# Fitting a helical minibinder to an XRE family regulator

This site poses a problem of mixed chemistry. Aspartates and glutamates, which are costly to strip of water, share the surface with leucine, valine and aromatic side chains, and a binder has to accommodate both. The target was an XRE family transcriptional regulator from Opitutaceae, possibly a single domain of it, and the binder was an 83-residue helical miniprotein. All structures and binding effects here were computed, not measured.

Target sequence: MSTAEQIKTRRESLGLDPKKMAVSLAMNEPSYWDLEGHDDELSDVAEFSQAIHLSQLLGVRLLALLEENFDYVKSRRLSFQDLHEMILRKISDGELKKDELSWDIDEFLEAPTIGFEYPILFLKLISPEVGFDWREVVAKYEDSELGWPKLE

Starting binder: GIPELKRQIKDQMAKIAAVKEIIGAKSRELDRVKAENAKNASEENEAAIKQLKKDLVALIKELKPLQAILKTLEAQLKEAENN

Folding the sequences together gives this model.
């Protein structure tokens, strides 16, 4: 089942109103319908914080909605602060050079929480350049104290 | 007024949709070129991958202020409709 179909089916099975979903996610109703209508909307357009909140409302793991396999037992969890520290160390060690990156790293270094405002696609694009698995960041925030609803 | 705000919202949503479409196309092209490069590595494919990544990051950054403008217009419409 595709990402958009999973979102729609899960919302319907929980009896959740699409208008209230949009309000909860701080988006207009047409933008919410894009999540249920286009398989790439969740990863490529939705803010990371909205994607996490959607998974919490639906009671499913975000990586499962994204059709990703992930070893929750063996894999590490990376916060944006962990990424900040990793990047600074790699720059200091010469493992990472700012002028070779596809993105302006300074915005992230000034305020790592900006990552919540960008889509998961941002993490996918930068992760090979920095040397982490973007799913380690998603898993960190899936496991956050904001919690997983018990569903399944 | 309310009719003008509704027109501005419609126009803003069209701008956002256009950027989303470009993101989707470039993301699919990136996947295709990465798969080809994995089979037959080449300098042309490496350069294309790098450029597509730069394009996608720029589009992601372009999308954010457009969405912020939409949120502002929607708040203004809600205010106008409540008065």
């Amino acid at each position: 089942m595709s990402t958009a179909e999973q979102i729609k089916t899960r919302r319907e099975s929980l009896g959740l109103d699409p208008k209230k979903m949009a309000v909860s996610l701080a988006m207009n109703e047409p933008s919410y319908w894009d999540l249920e209508g286009h398989d790439d909307e969740l990863s490529d357009v939705a803010e990371f914080s909205q994607a996490i909140h959607l998974s919490q409302l639906l009671g499913v793991r975000l990586l499962a909605l994204l059709e990703e396999n992930f070893d929750y037992v063996k894999s590490r969890r990376l916060s944006f602060q962990d990424l900040h520290e990793m990047i600074l160390r790699k720059i200091s060690d010469g493992e990472l050079k700012k002028d070779e990156l596809s993105w302006d790293i300074d915005e992230f270094l000034e305020a790592p929480t900006i990552g919540f405002e960008y889509p998961i696609l941002f993490l996918k694009l930068i992760s090979p350049e920095v040397g982490f698995d973007w799913r380690e960041v998603v898993a960190k925030y899936e496991d956050s104290e904001l919690g997983w609803p018990k569903l399944e | 007024g309310i009719p003008e705000l509704k027109r501005q919202i419609k126009d803003q949503m069209a701008k956002i949709a256009a950027v989303k479409e470009i993101i989707g196309a470039k993301s699919r092209e990136l996947d295709r070129v990465k798969a080809e490069n994995a089979k037959n590595a080449s300098e042309e494919n490496e350069a294309a991958i790098k450029q597509l990544k730069k394009d996608l990051v720029a589009l992601i950054k372009e999308l954010k202020p457009l969405q912020a403008i939409l949120k502002t217009l929607e708040a203004q419409l809600k205010e106008a409709e409540n008065n």

Each round tested one or more swaps in the binder against the reference, meaning the best design up to that point.

## The acidic patch and the edges of the site

Round 1, K20L — predicted call: far worse. On helix 1 of the binder, Lys20 had formed salt bridges with the target's Asp34 and Glu41 and rested against Val45. The leucine variant could not be placed on the target with confidence. Leucine offers carboxylates no partner, which likely explained the loss.

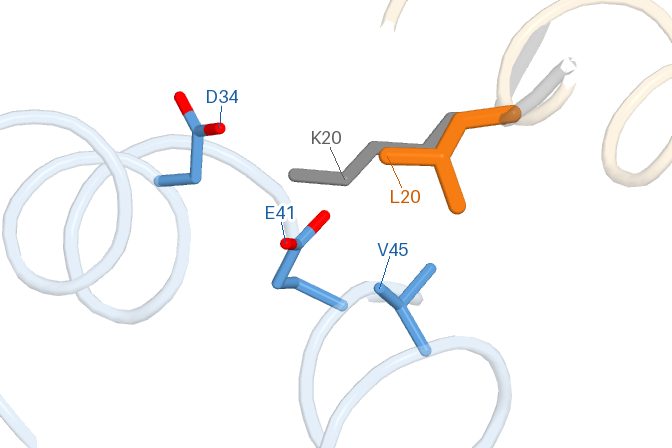
K20L beside target Asp34, Glu41 and Val45, with the variant laid onto the earlier pose; close-ups show the old side chain in gray, the new in orange and target residues in blue. Throughout, dashed lines are the polar contacts of just the one model drawn; a bond that most other predictions lack is treated as absent in the text.

In round 2, under L30M/E74L, the predicted affinity moved downward. Binder Met30 on helix 1 packed against target Leu125, which Leu30 had only grazed. On helix 2, Leu74 still touched target Asn28 but could not repeat the hydrogen bond of Glu74. Binder Lys61 also lost its salt bridge to Glu107. The polar losses may have outweighed the added packing, though neither swap was tested alone.

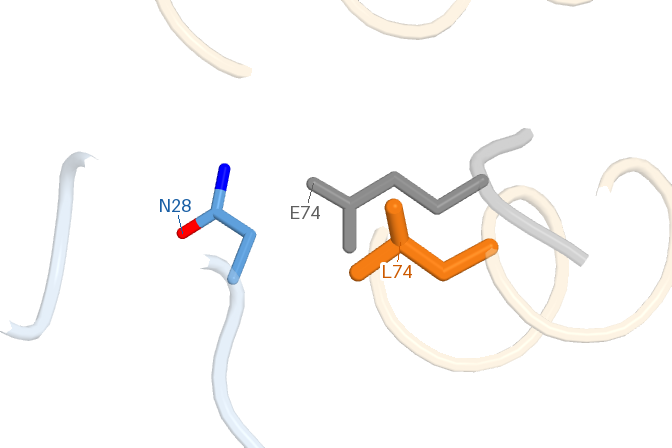
E74L beside target Asn28.

The G24F variant of round 3 probably bound the target better, by prediction, and became the reference. Gly24 on helix 1 had made no lasting contact, whereas phenylalanine lay across the target's Asp40, Glu41, Asp44 and Val45. Binder Ser27 also gained a hydrogen bond to Asp44. Acidic side chains have nonpolar stems, and the ring plausibly filled empty space over them.

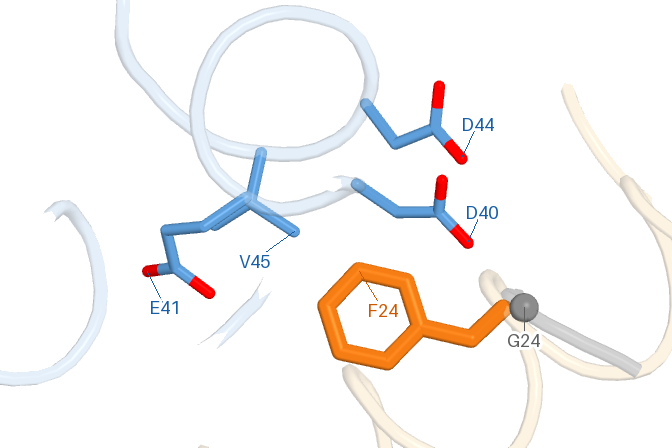
G24F with target Asp40, Glu41, Asp44 and Val45.

## The aromatic patch and its acidic neighbor

Round 4, K53T/V57F — predicted call: better. On helix 2, Thr53 kept the old lysine's contact with target Leu125 and added Ser102. Val57 had touched Trp103 and Leu125, while Phe57 met Trp103, Asp104 and Phe122. Binder Lys61 traded a hydrogen bond to the Asp104 backbone for a salt bridge with that residue. A ring among aromatic neighbors was an appealing explanation, but the credit belonged to the pair, and both swaps were carried forward.

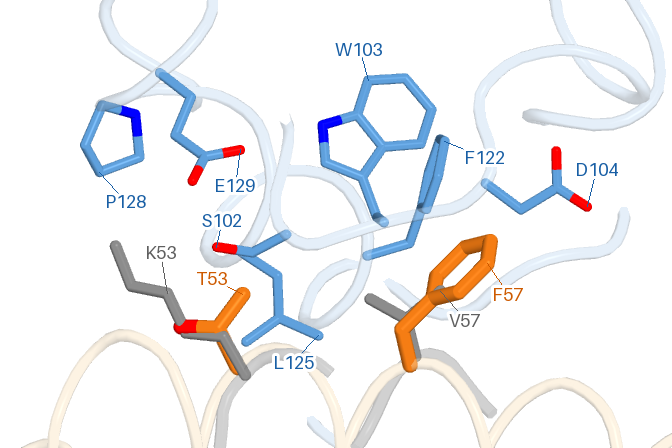
K53T/V57F with target Ser102, Trp103, Asp104, Phe122, Leu125, Pro128 and Glu129.

In round 5, under F24N, the computed affinity moved downward. Asparagine only brushed the target's Asp40 and Asp44 and lost the ring's packing on Glu41 and Val45. A small polar side chain apparently covered too little of this surface.

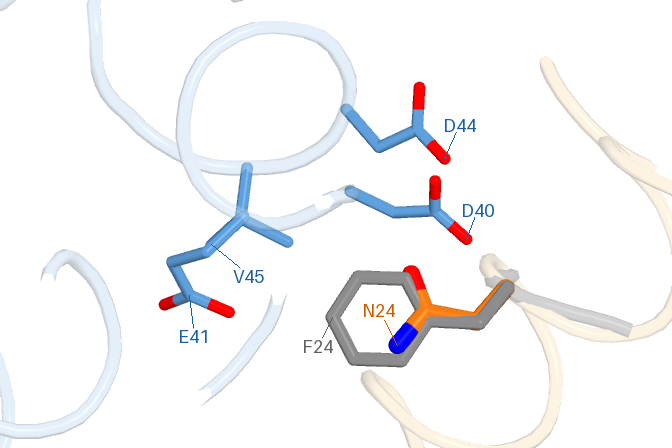
F24N with target Asp40, Glu41, Asp44 and Val45.

The I60R variant of round 6 was predicted to bind far worse. Ile60 on helix 2 had nestled among the target's Tyr118, Pro119, Leu121 and Phe122, and arginine kept only Tyr118 and Phe122. Placing a charge in this nonpolar cluster probably cost both close fit and hydration.

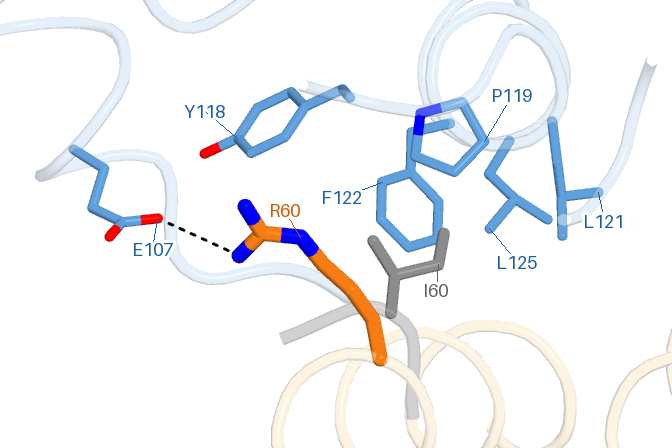
I60R with target Glu107, Tyr118, Pro119, Leu121, Phe122 and Leu125.

## Lysines along both helices

Round 7, K20A/K71H — predicted call: far worse. The binder adopted a different pose. Ala20, unable to pair with Asp34 or Glu41, merely skimmed target Leu16. Lys71 on helix 2 had been in faint contact with Ala26 and Glu47, whereas His71 hydrogen-bonded to the target's Gly59 backbone and touched Pro149. Given round 1, the missing Lys20 charge was the likelier cause.

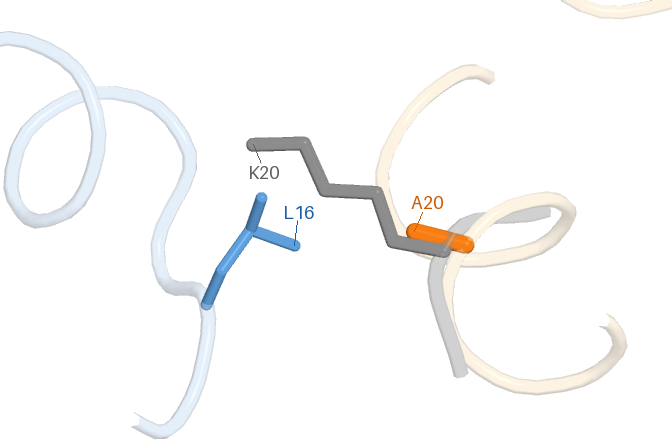
K20A near target Leu16, with the old binder laid onto the new pose.

In round 8, under K54Q, the predicted affinity hardly moved, and the reference stayed. Glutamine on helix 2 leaned on target Ser102 as lysine had, so charge seemed unnecessary here. Binder Ile60 lost contact with Phe122, and Lys61 its salt bridge to Asp104, without evident cost.

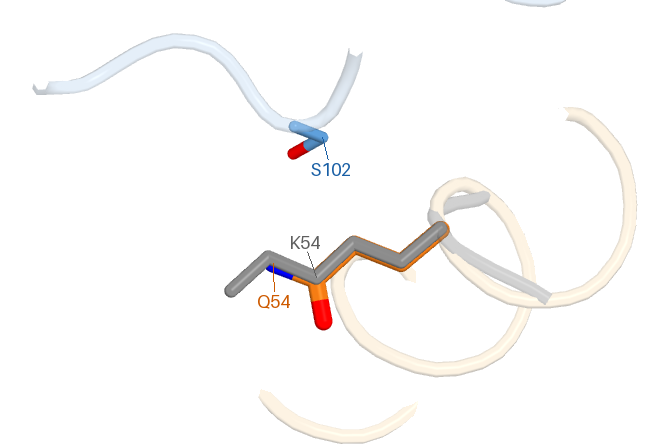
K54Q beside target Ser102.

The K20R/K64F variant of round 9 was expected to bind about equally and was not adopted. Arg20 preserved the salt bridges to target Asp34 and Glu41, suggesting that either cation could serve. On helix 2, Phe64 gave up the lysine's salt bridge to Glu117 but packed against Ile114, Glu117 and Tyr118, perhaps an even trade.

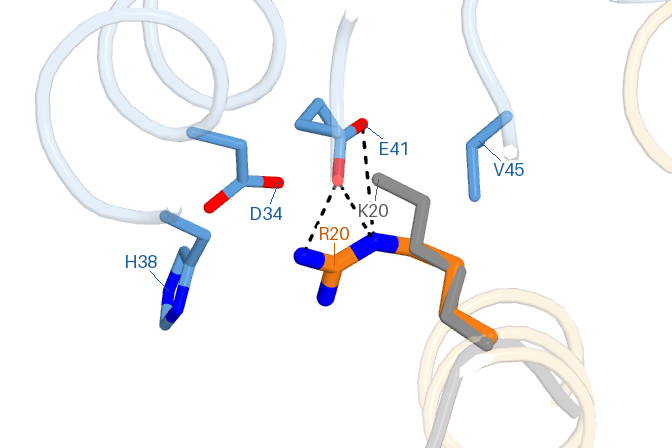
K20R with target Asp34, His38, Glu41 and Val45.

## The binder's N-terminus and the polar rim

Round 10, P3E — predicted call: no real difference. Neither proline nor glutamate at the start of helix 1 kept any contact with the target, so the swap had little to act on and was left behind.

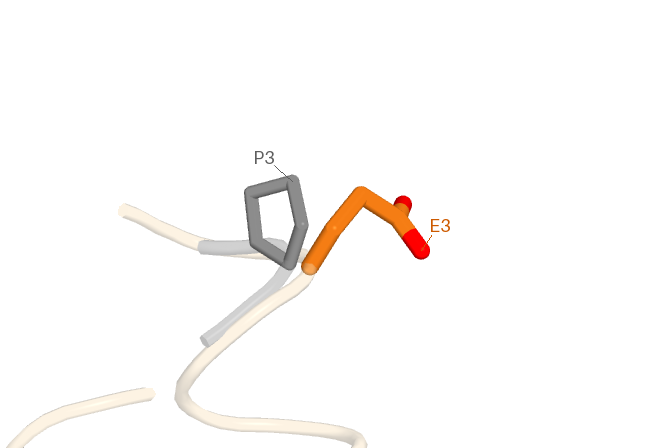
P3E, with no target residue close enough to be drawn.

In round 11, under R28V/F57Y, the modelled affinity stayed about level, as did the reference. Val28 on helix 1 lost the arginine's salt bridge to target Asp40. Tyr57 retained the packing of Phe57 and added hydrogen bonds to Glu107 and the Asp104 backbone. The effects may have cancelled, or both may have been small.

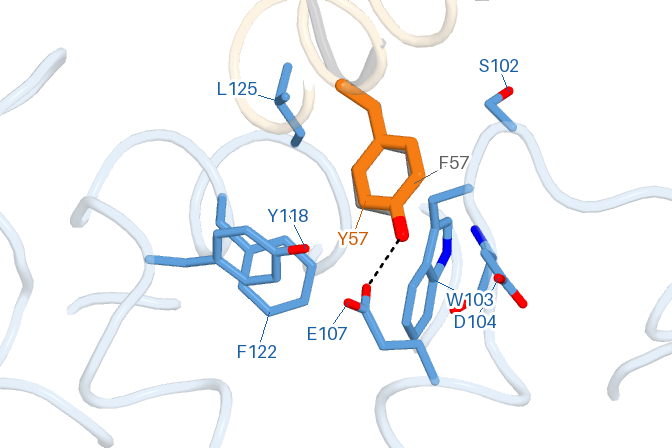
F57Y with target Ser102, Trp103, Asp104, Glu107, Tyr118, Phe122 and Leu125.

The S27H variant of round 12 bound about equally in the prediction and was set aside. Histidine on helix 1 kept the serine's hydrogen bond to target Asp44 and added packing on Asp44 and Leu121, while binder Ile60 slipped off Phe122. Either hydrogen-bonding side chain appeared adequate.

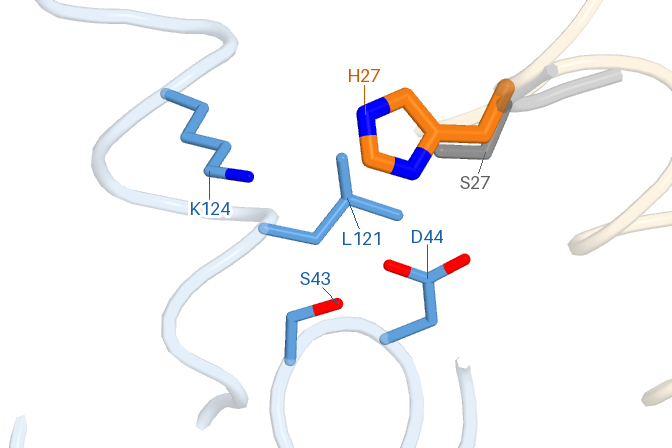
S27H with target Ser43, Asp44, Leu121 and Lys124.

Round 13, F24R — predicted call: worse. Arginine formed a salt bridge with target Glu41 and touched His38 and Asp40, but it abandoned the ring's contacts with Asp44 and Val45. Even among carboxylates, a complementary charge seemed to be worth less at this position than a broad nonpolar face.

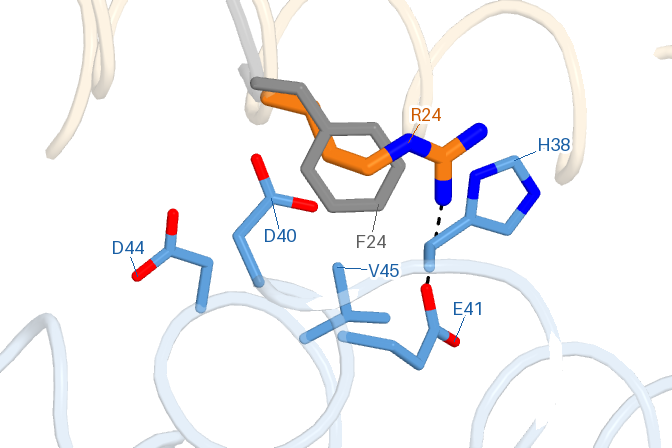
F24R with target His38, Asp40, Glu41, Asp44 and Val45.

In round 14, under K50R/Q67M, the computed affinity barely moved, and neither swap was kept. Both lay on helix 2. Lys50 had grazed target Glu100 and Ser102, and Arg50 grazed only the latter. Met67 exchanged the glutamine's faint contact with Val45 for one with Ser31. These positions were probably too peripheral to matter.

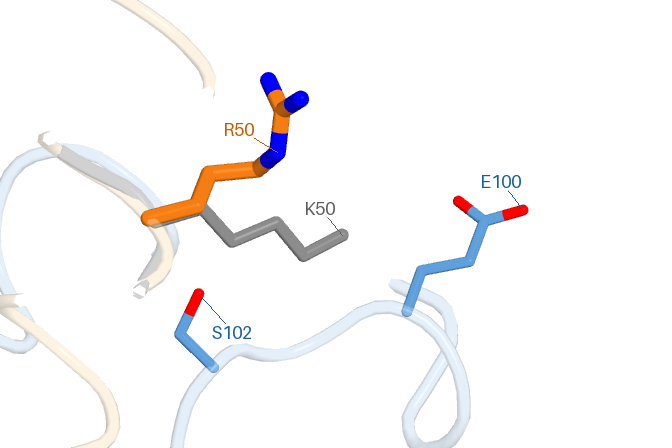
K50R with target Glu100 and Ser102.

## Around target Leu125, Asp34, Pro30 and Asn28

The L56M variant of round 15 probably bound worse, according to the prediction. Leucine and methionine on helix 2 both packed against target Leu125, so the contacts did not explain the drop. Methionine's greater flexibility was one possibility.

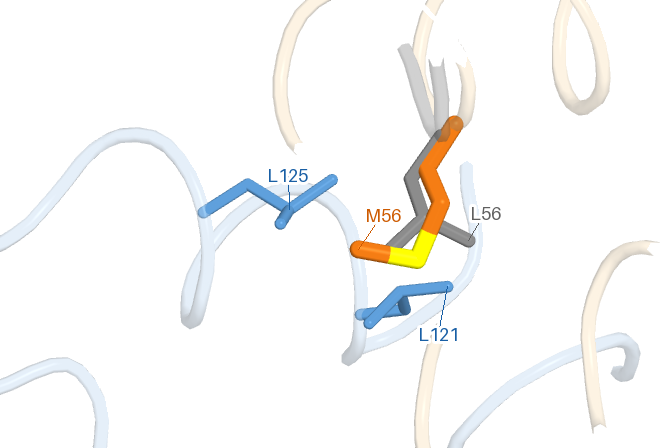
L56M with target Leu121 and Leu125.

Round 16, K20Q/R28Y — predicted call: worse. Gln20 still rested on target Val45 but made no salt bridge to Asp34 or Glu41, and Tyr28 lost the arginine's hold on Asp40. Since Arg28 had been replaced in round 11 without net harm, suspicion fell mainly on position 20, although paired swaps could not prove it.

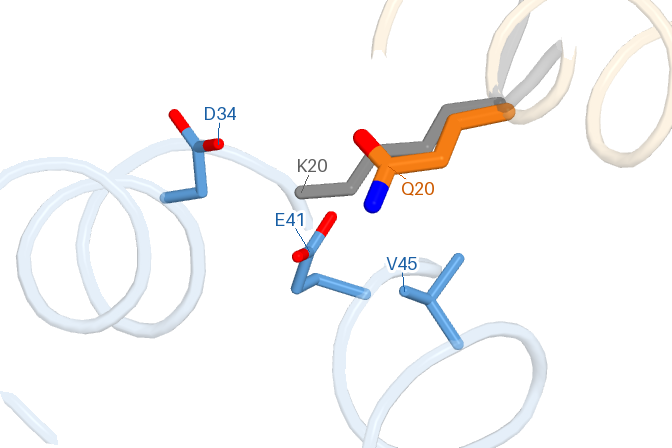
K20Q with target Asp34, Glu41 and Val45.

In round 17, under M13F, the predicted affinity was essentially unchanged, so Met13 stayed. Phenylalanine on helix 1 packed against target Pro30 just as methionine had. This contact seemed to accept either nonpolar shape.

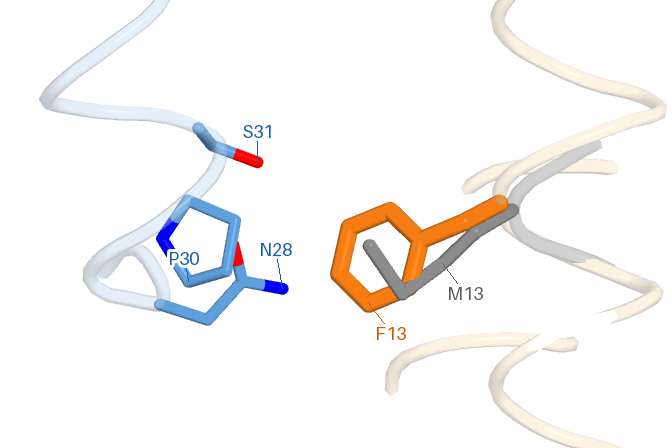
M13F with target Asn28, Pro30 and Ser31.

The E74D variant of round 18 was expected to bind about equally and did not replace the reference. The shorter aspartate still touched target Asn28 but lost the hydrogen bond. That bond therefore looked dispensable, and its loss alone was unlikely to explain round 2.

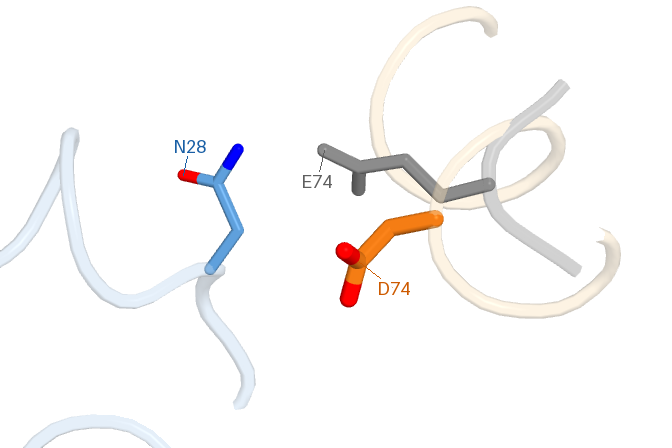
E74D beside target Asn28.

## What this target wants from a binder

The best design was the round 4 reference, G24F/K53T/V57F. It was predicted to bind far better than the starting design, with a confidently modelled interface.

Final binder: GIPELKRQIKDQMAKIAAVKEIIFAKSRELDRVKAENAKNASEENEAAIKQLTKDLFALIKELKPLQAILKTLEAQLKEAENN

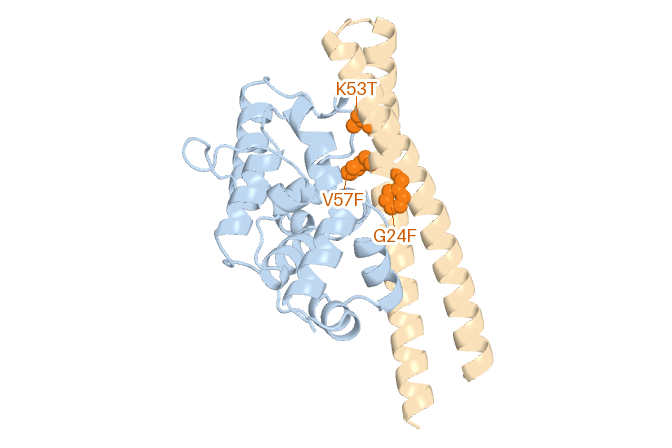
The final complex, with the target in pale blue, the binder in pale orange and side chains that differ from the start as orange spheres.

On helix 1, the predictions favored a positive charge at binder position 20, facing the target's Asp34 and Glu41. Lysine served, as did arginine in a paired swap, while every variant with a neutral residue there fared worse. One turn along, position 24 did best with phenylalanine spread over Asp40, Glu41, Asp44 and Val45. The same acidic patch thus called for charge at one position and nonpolar cover at the next.

On helix 2, the predictions favored Ile60 in the target's cluster of Tyr118, Pro119, Leu121 and Phe122, and Leu56 against Leu125. They also favored Thr53 together with Phe57, whose ring met Trp103 and Phe122. Tyrosine appeared tolerable at 57. Binder positions 3, 13, 27, 50, 54, 67 and 74 each accepted a swap with little predicted effect, and extra contacts did not by themselves bring improvement.

The changes to avoid, by these predictions, were removing the charge at 20, putting arginine at 60, replacing Phe24 with asparagine or arginine, and exchanging Leu56 for methionine.